# Designing a minibinder against a fungal CENP-V/GFA domain

The target is a CENP-V/GFA domain-containing protein from Agaricomycetes, possibly just one domain of it. Its binding site mixes strands and loops, with both hydrophobic and polar side chains. All structures and binding effects here are model predictions, not experimental findings.

Target sequence: MTEAKYRGGCLCGDVKIAIDVEPQLHALCHCTDCQQESGSANMPDVVFPPGSVKVVKGSTTLFDDEKPSGNHVRHYFCGRCGSSLWTSVDALGKVEAVKLGTFSGPDGTGTEFFKPTGELFVKSKQKWLPAVEGAQQWQGMPS

Starting binder, 64 residues: GPSEEQMAAMRAHFGPNAAAFFPNFLQQKREEGNPENDPDKMSPEELRRAFRRWLENAADAHFG

The predicted pose of the binder on its target:
Amino acid sequence: MTEAKYRGGCLCGDVKIAIDVEPQLHALCHCTDCQQESGSANMPDVVFPPGSVKVVKGSTTLFDDEKPSGNHVRHYFCGRCGSSLWTSVDALGKVEAVKLGTFSGPDGTGTEFFKPTGELFVKSKQKWLPAVEGAQQWQGMPS
Amino acid sequence: GPSEEQMAAMRAHFGPNAAAFFPNFLQQKREEGNPENDPDKMSPEELRRAFRRWLENAADAHFG
């Protein structure tokens, strides 16, 4: 039996996911949508190619956020406990941004393998948060 | 996917974090199937301009 490279799930345990590829990017996003979605100052995202996330237990609920541009940002979460698991982003070619808190390593250290190399939408970052050391800073998206 | 040459060029031009999205840009343009915007027929300069515009549009898409 082959273990997935990365595993994760929701708070209540009803939904579990597996990913068998490496991420494209580790980023911390400060945009106001990420603040609202997380209920926090930002959202740490681990970004994977389209189709990377496999649901291996349970099923997700979808919030399909159609932006004024006509692009969709699709949020997949647990309908029982509300944990945000990943987001599919049309404007970036349907990359799957997995929320850092979703991950659990084989030994319970899922969040330890992630350190962002970039911070996005710094223009809306909470001023009391220091920049992540060594991470590239963008006012919006990388450009 | 993109060649090593294309990735090296994108990393040099945009930095490694932005260049990480170049494969997604290529796949999206190929799936659109517009022969006038075929990324496999663009010069390196045309590719860089198209990718920059794509990244800028992604920012606009998040804010509307």
């Amino acid at each position: 039996m082959t273990e997935a490279k990365y595993r994760g799930g929701c708070l209540c345990g009803d939904v579990k996911i597996a990913i068998d590829v490496e991420p494209q990017l580790h980023a911390l996003c400060h945009c106001t949508d990420c603040q609202q979605e997380s209920g926090s100052a930002n959202m740490p995202d681990v970004v994977f190619p389209p189709g990377s996330v496999k649901v291996v237990k349970g099923s997700t609920t979808l919030f399909d956020d159609e932006k004024p541009s006509g692009n969709h940002v699709r949020h997949y979460f647990c309908g029982r406990c509300g944990s945000s698991l990943w987001t599919s982003v049309d404007a970036l070619g349907k990359v799957e941004a997995v929320k850092l808190g979703t991950f659990s390593g084989p030994d319970g250290t899922g969040t330890e393998f992630f350190k962002p190399t970039g911070e996005l939408f710094v223009k809306s970052k909470q001023k009391w948060l220091p920049a992540v050391e060594g991470a590239q800073q963008w006012q919006g998206m990388p450009s | 996917g993109p060649s090593e040459e294309q990735m090296a060029a994108m990393r040099a031009h945009f930095g490694p974090n932005a260049a990480a999205f170049f494969p997604n840009f290529l796949q999206q343009k190929r799936e659109e199937g517009n022969p006038e915007n075929d990324p496999d027929k663009m010069s390196p300069e045309e590719l860089r301009r198209a990718f920059r515009r794509w990244l800028e549009n992604a920012a606009d898409a998040h804010f509307g």

Initially, the binder's helix 2 lies against target Q24, L25 and V95, helix 3 meets target L92, and the C-terminal loop, or tail, reaches target C31 and F121. Each design edits the incumbent, the best binder so far, and is compared with it. Edits always name binder residues.

## Helix 2 and the tail

Design 1. What is the binding outcome of F21Y, Q28N and A58Y? In helix 2, F21 packs against target L25, L92 and V95, while Q28 grazes target D90, A91 and G93. A58, in helix 3, meets target A91 and L92.

Prediction: greatly impaired binding, with no reliable pose. A hydroxyl may not suit the hydrophobic patch around position 21, or tyrosine may crowd position 58. The starting binder stays.

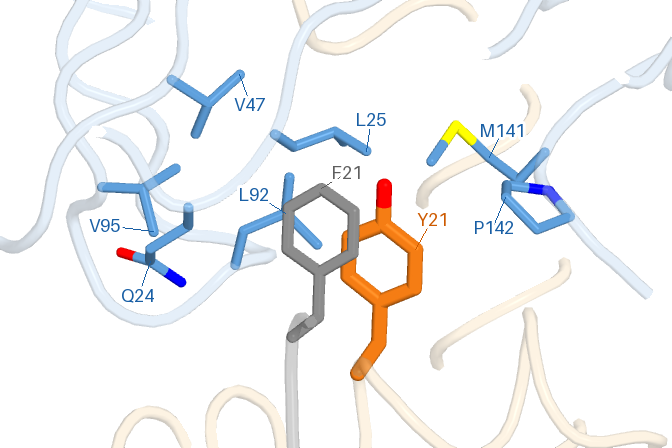
F21Y near target L25, L92 and V95, with the old side chain gray, the new one orange and target residues blue. Only one of the repeated predictions is pictured each time, with dashes for its possible hydrogen bonds; a bond that most other predictions lack is treated as absent in the text.

Design 2. Do A20S, H62P and F63L make the binder bind better? A20's backbone hydrogen-bonds to target Q24. In the tail, H62 touches target F121, and F63 touches target C31 and F121.

Prediction: yes, binding goes up. S20 adds packing against target Q24, and P62 meets target C31, D33 and F121. L63 settles against target D45, V47, A97 and L120, its backbone hydrogen-bonding to target T87 and K99. Proline may stiffen the tail in this new position, though no edit is isolated. All three carry forward.

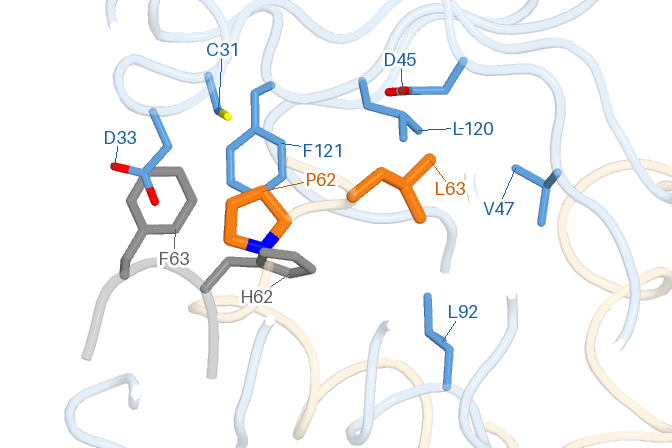
F63L and H62P among target C31, D33, D45, V47, L120 and F121.

Design 3. What verdict would you give F21E, N24I and Q28M? F21 sits on its hydrophobic patch. N24 hydrogen-bonds to target Q24 and touches target V95, and Q28 hydrogen-bonds to the backbone of target G93.

Prediction: very unfavourable, and the model cannot place the binder with confidence. Putting a charge among hydrophobic residues while removing two polar side chains probably mismatches this surface.

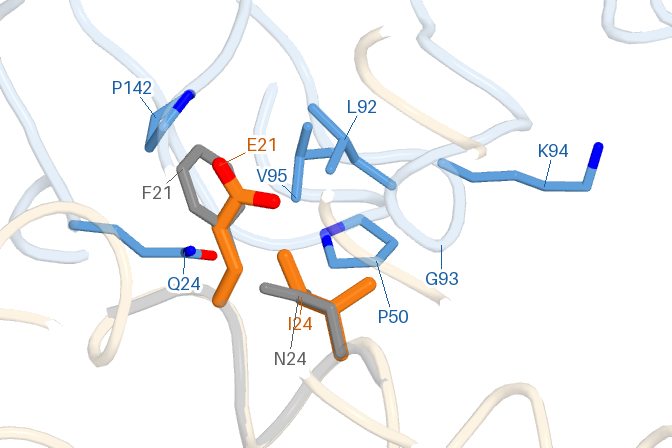
F21E and N24I near target Q24, L92, G93 and V95.

Design 4. Could N24V, D60N and L63F cost the binder some grip? N24 meets target Q24 and V95, tail residue D60 hydrogen-bonds to target S69, and L63 lies against target D45, V47, A97 and L120.

Prediction: yes, the grip loosens sharply, leaving the pose uncertain. The starting binder accommodates F63, so suspicion leans toward losing N24's polar group or D60's charge.

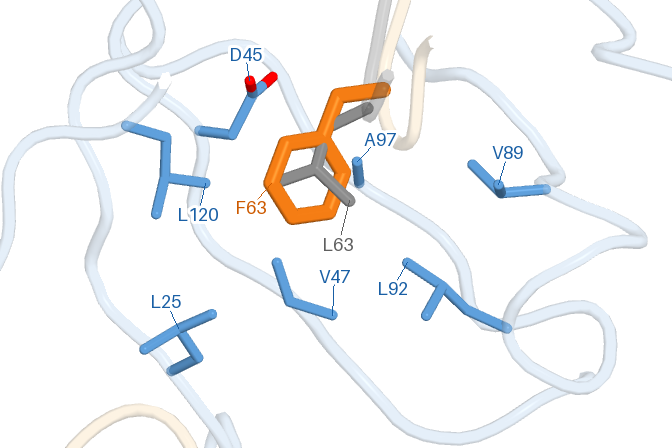
L63F among target D45, V47, A97 and L120.

Design 5. How does binding respond to F14L, F21Q and L63M? F14, in helix 1, has no lasting target contact. F21 covers target L25, L92 and V95, and L63 rests by target V47 and L120.

Prediction: binding is much impaired, and no dependable complex emerges. Trading F21's ring for a polar amide is a plausible cause, though the other edits may contribute.

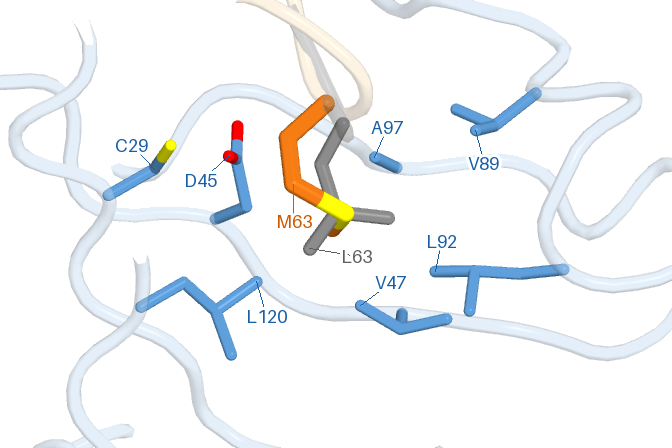
L63M beside target D45, V47, A97 and L120.

Design 6. Do N17R, P62F and L63I improve binding? N17, in helix 2, packs against target L25, T117 and W138 and hydrogen-bonds to target T117 and Q136. P62 touches target C31, D33 and F121, and L63 sits by target V47.

Prediction: no, it binds far worse, without a settled pose. Arginine may be too long for its niche, or the tail edits may change the loop's shape.

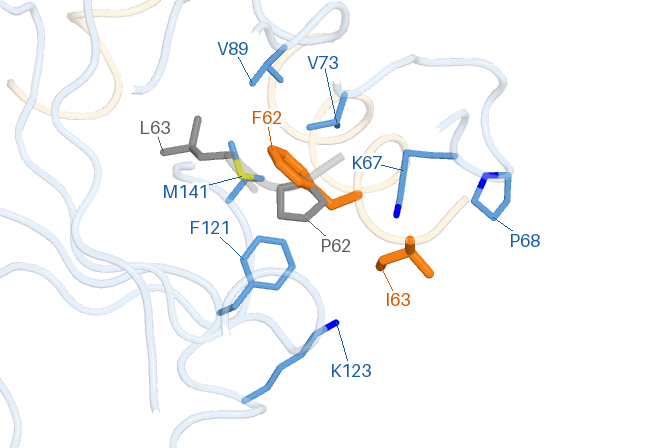
P62F and L63I near target K67, V89, F121 and M141.

## Position 60 and the face of helix 2

Design 7. How would you judge D60S alone? D60 packs against target S69 and hydrogen-bonds to its side chain and backbone.

Prediction: unfavourable; binding goes down. S60 only brushes target F121, and L63 loses target A97, although A59 gains a backbone hydrogen bond with target M141. Serine probably lacks the reach and charge to hold the target loop carrying K67 and S69.

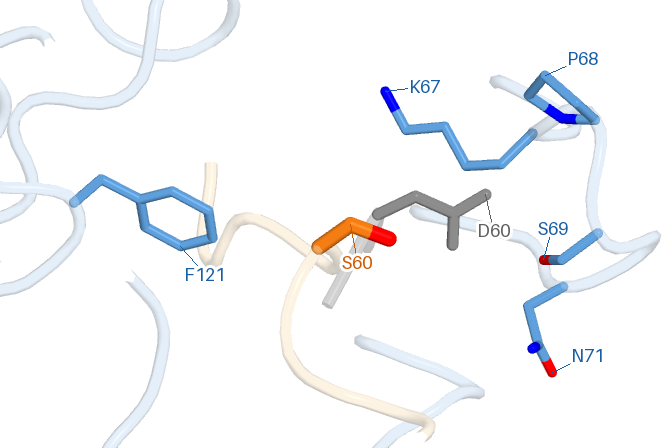
D60S near target K67, S69 and F121.

Design 8. Could S20Q, Q28N and D60M weaken the grip? S20 rests on target Q24, Q28 hydrogen-bonds to target G93, and D60 to target S69.

Prediction: yes, severely, with no trustworthy pose. Losing the aspartate fits design 7, and the shorter N28 may also fall short of its partner.

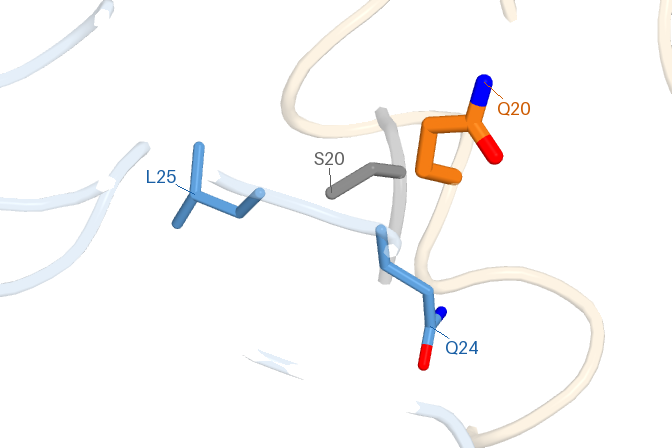
S20Q beside target Q24 and L25.

## The start of helix 2

Design 9. What do N17F, S20A and L63F do to binding? N17 hydrogen-bonds to target T117 and Q136, S20 meets target Q24, and L63 packs against target D45, V47, A97 and L120.

Prediction: binding is about unchanged. F17 trades hydrogen bonds for packing on target L25, A27, L120, W138 and P142. A20 touches target Q24 and L25, and F63 adds target L92, but N24 loses target Q24 and V95. Gains and losses may cancel, and the incumbent stays.

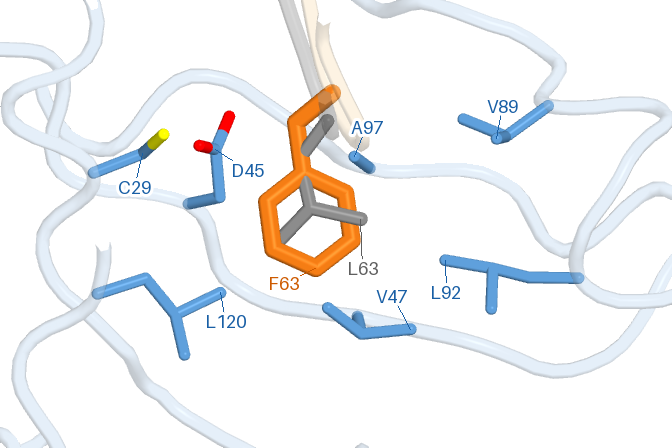
L63F among target D45, V47, L92, A97 and L120.

Design 10. Does N17V alone strengthen binding? N17 lies against target L25, T117 and W138, hydrogen-bonding to target T117 and Q136.

Prediction: yes, binding goes up. V17 packs against target L25, T117, Q136 and P142, with a backbone hydrogen bond to that glutamine. Elsewhere, P16 reaches target Q136 and D60 reaches target K67. A compact fit in this partly hydrophobic niche apparently outweighs asparagine's side-chain hydrogen bonds. N17V carries forward.

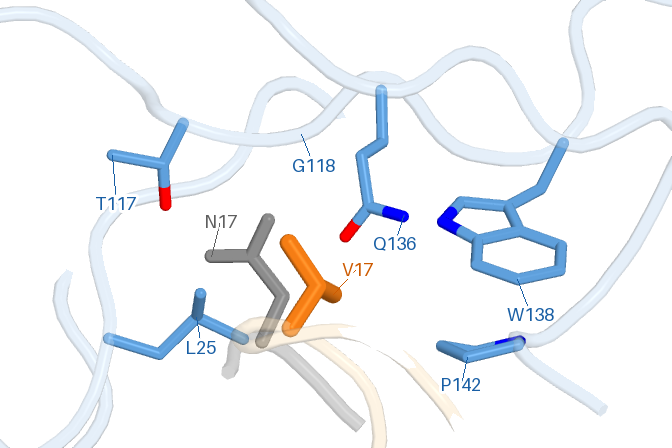
N17V among target L25, T117, Q136, W138 and P142.

Design 11. What is your verdict on V17Q, N24S and A59K? V17 occupies the niche just described, and N24 meets target Q24 and V95. A59, in helix 3, skims target F121 and M141.

Prediction: favourable; binding rises. Q17 keeps packing on target L25, Q136 and P142 and hydrogen-bonds to target T117 and W138. S24 touches target P50 and G93 and hydrogen-bonds to the backbone of target L92. K59 forms a backbone-to-backbone hydrogen bond with target M141, which F21 now also touches. Glutamine may combine packing with polar reach, but the credit cannot be divided. All three edits join the incumbent.

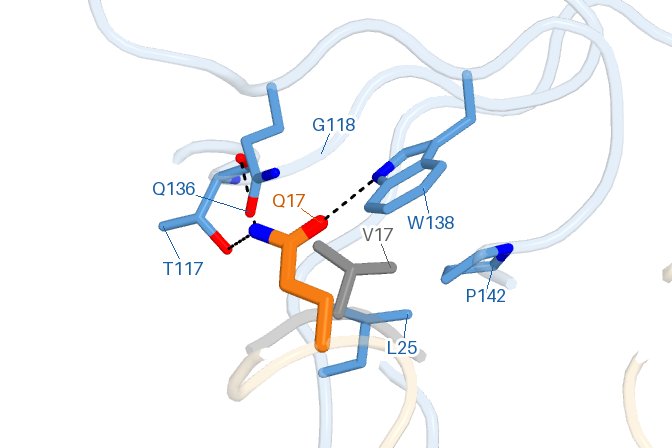
V17Q among target L25, T117, Q136, W138 and P142.

## The tail and the hydrophobic patch

Design 12. Could P62W loosen the binder's hold? In the incumbent, P62 rests against target C31 and D33.

Prediction: yes, the hold loosens greatly. W62 packs against target C31, V89, L92 and M141, and its backbone hydrogen-bonds to target K67. However, Q17 loses a hydrogen bond to target T117 while gaining one to target Q136, and A18 leaves target S143. The bulky ring may displace the binder, or the tail may need proline's rigidity.

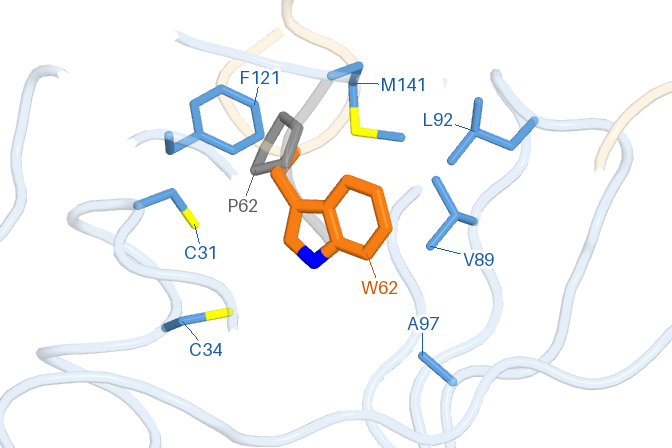
P62W among target C31, V89, L92 and M141.

Design 13. How would you characterise the effect of L63K? L63 now packs against target D45 and M141, its backbone hydrogen-bonding to target T87.

Prediction: heavily impaired binding, with the binder's position unresolved. Despite the nearby target D45, this spot seems to prefer a hydrophobic side chain, probably because burying lysine's charge is costly.

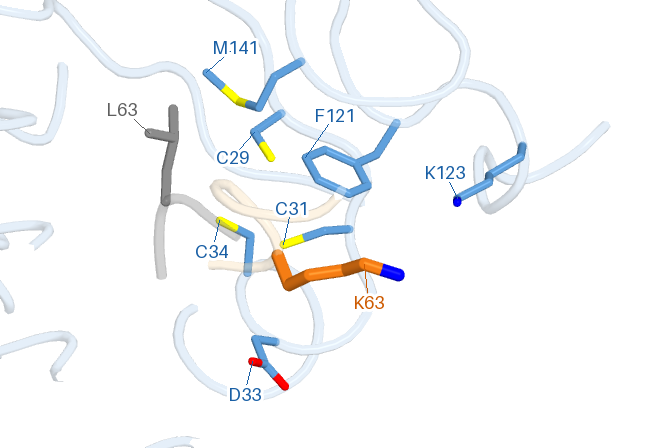
L63K near target C31, D33, F121 and M141.

Design 14. Is binding better with F21W, D60W and P62I? F21 packs against target L25, L92, V95, M141 and P142. D60 now forms a salt bridge with target K123, and P62 touches target C31 and D33.

Prediction: no, it is far worse, and no credible pose appears. Tryptophan may overfill the space at 21, while the tail gives up both its aspartate and its proline.

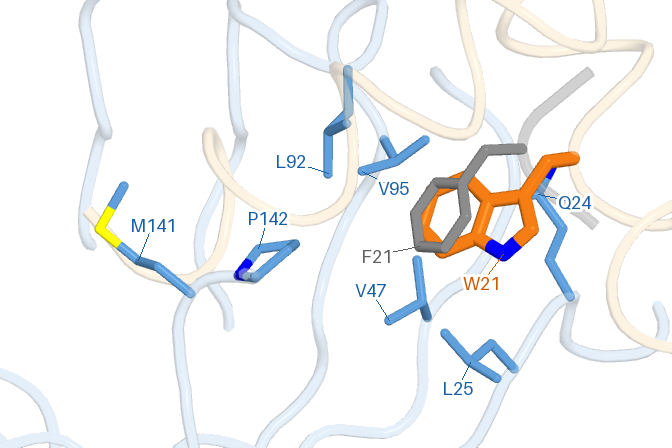
F21W among target L25, L92, V95, M141 and P142.

Design 15. How would you rate Q17L, L55Y and P62Y? Q17 hydrogen-bonds to target T117 and W138. L55, in helix 3, hardly reaches target P142, and P62 sits by target C31 and D33.

Prediction: strongly unfavourable; binding falls. L17 packs on target L25, W138 and P142 without hydrogen bonds, and Y62 meets target C31 and F121. Y55 packs on and hydrogen-bonds to target P142, which A18 and F21 both lose. Tyrosine at 55 may displace those contacts, and the ring at 62 echoes design 12.

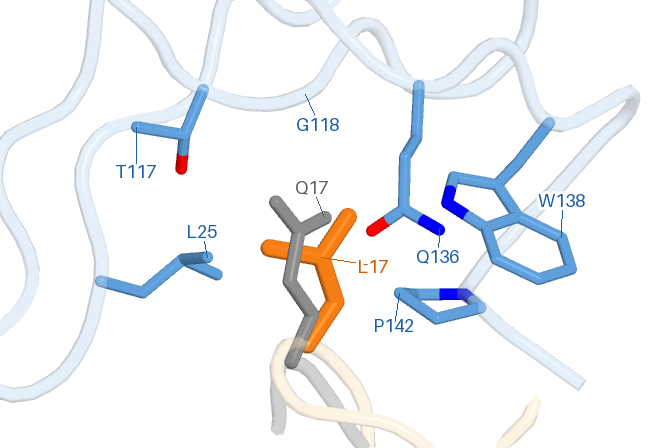
Q17L among target L25, T117, W138 and P142.

Design 16. Could Q17N, F21M and L63N cost some grip? Q17 links to target T117 and W138, F21 covers the hydrophobic patch, and L63 meets target D45 and M141.

Prediction: yes, a great deal, and the pose is in doubt. Earlier incumbents tolerate N17, so losing the ring at 21 or making position 63 polar seems likelier to matter.

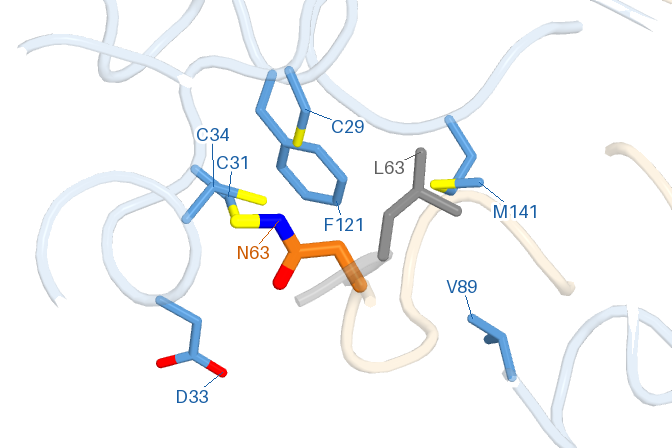
L63N near target C31, D33, F121 and M141.

Design 17. What outcome do you expect from D60W alone? D60 pairs its charge with target K123.

Prediction: impaired binding. W60 packs against target F121, K123, Q139 and G140, but that broader contact apparently cannot replace the salt bridge. As with serine, removing the aspartate is costly.

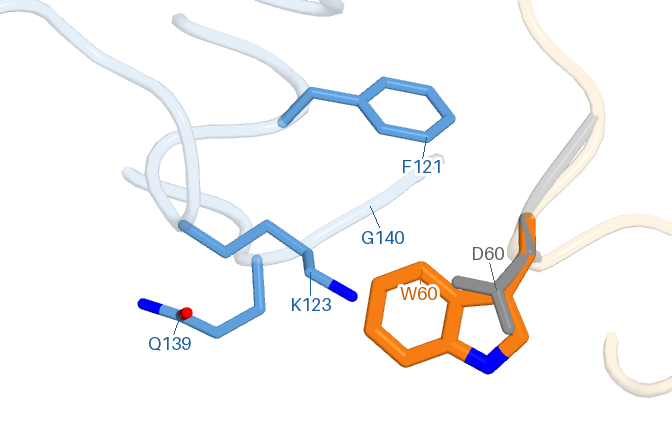
D60W beside target F121, K123, Q139 and G140.

## What this target wants

Design 11 is the best overall, predicted to bind far better than the start, with a confidently modelled interface. Relative to the start, it carries N17Q, A20S, N24S, A59K, H62P and F63L.

Final binder: GPSEEQMAAMRAHFGPQAASFFPSFLQQKREEGNPENDPDKMSPEELRRAFRRWLENAKDAPLG

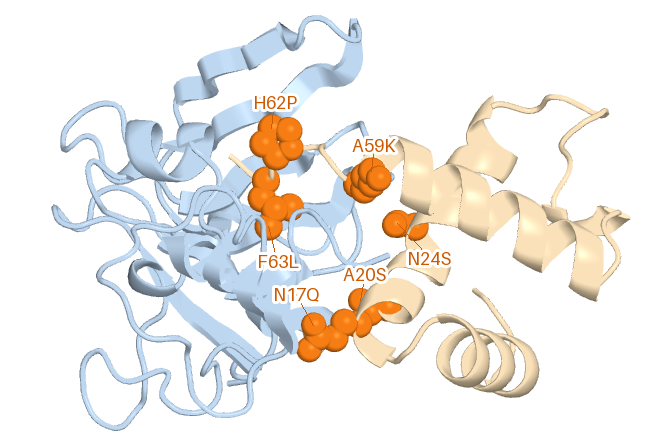
The final complex, with the target pale blue, the binder pale orange and side chains that differ from the start as orange spheres.

On helix 2, the predictions favour phenylalanine at 21, against target L25, L92 and V95. Every design replacing it fares far worse, although each carries other edits too. Position 17 does well with compact valine, or with glutamine reaching target T117 and W138. Small polar serines suit 20 and 24, though neither is tested alone. On helix 3, W54 packs against target L92, and position 59 binds target M141 through its backbone.

In the tail, the predictions favour aspartate at 60 near target K123, proline at 62 against target C31 and D33, and a hydrophobic residue at 63, with leucine retained and phenylalanine tolerated. They argue against removing the acid at 60, putting a large aromatic ring at 62 or placing lysine at 63, and against assuming that more contact means a better binder.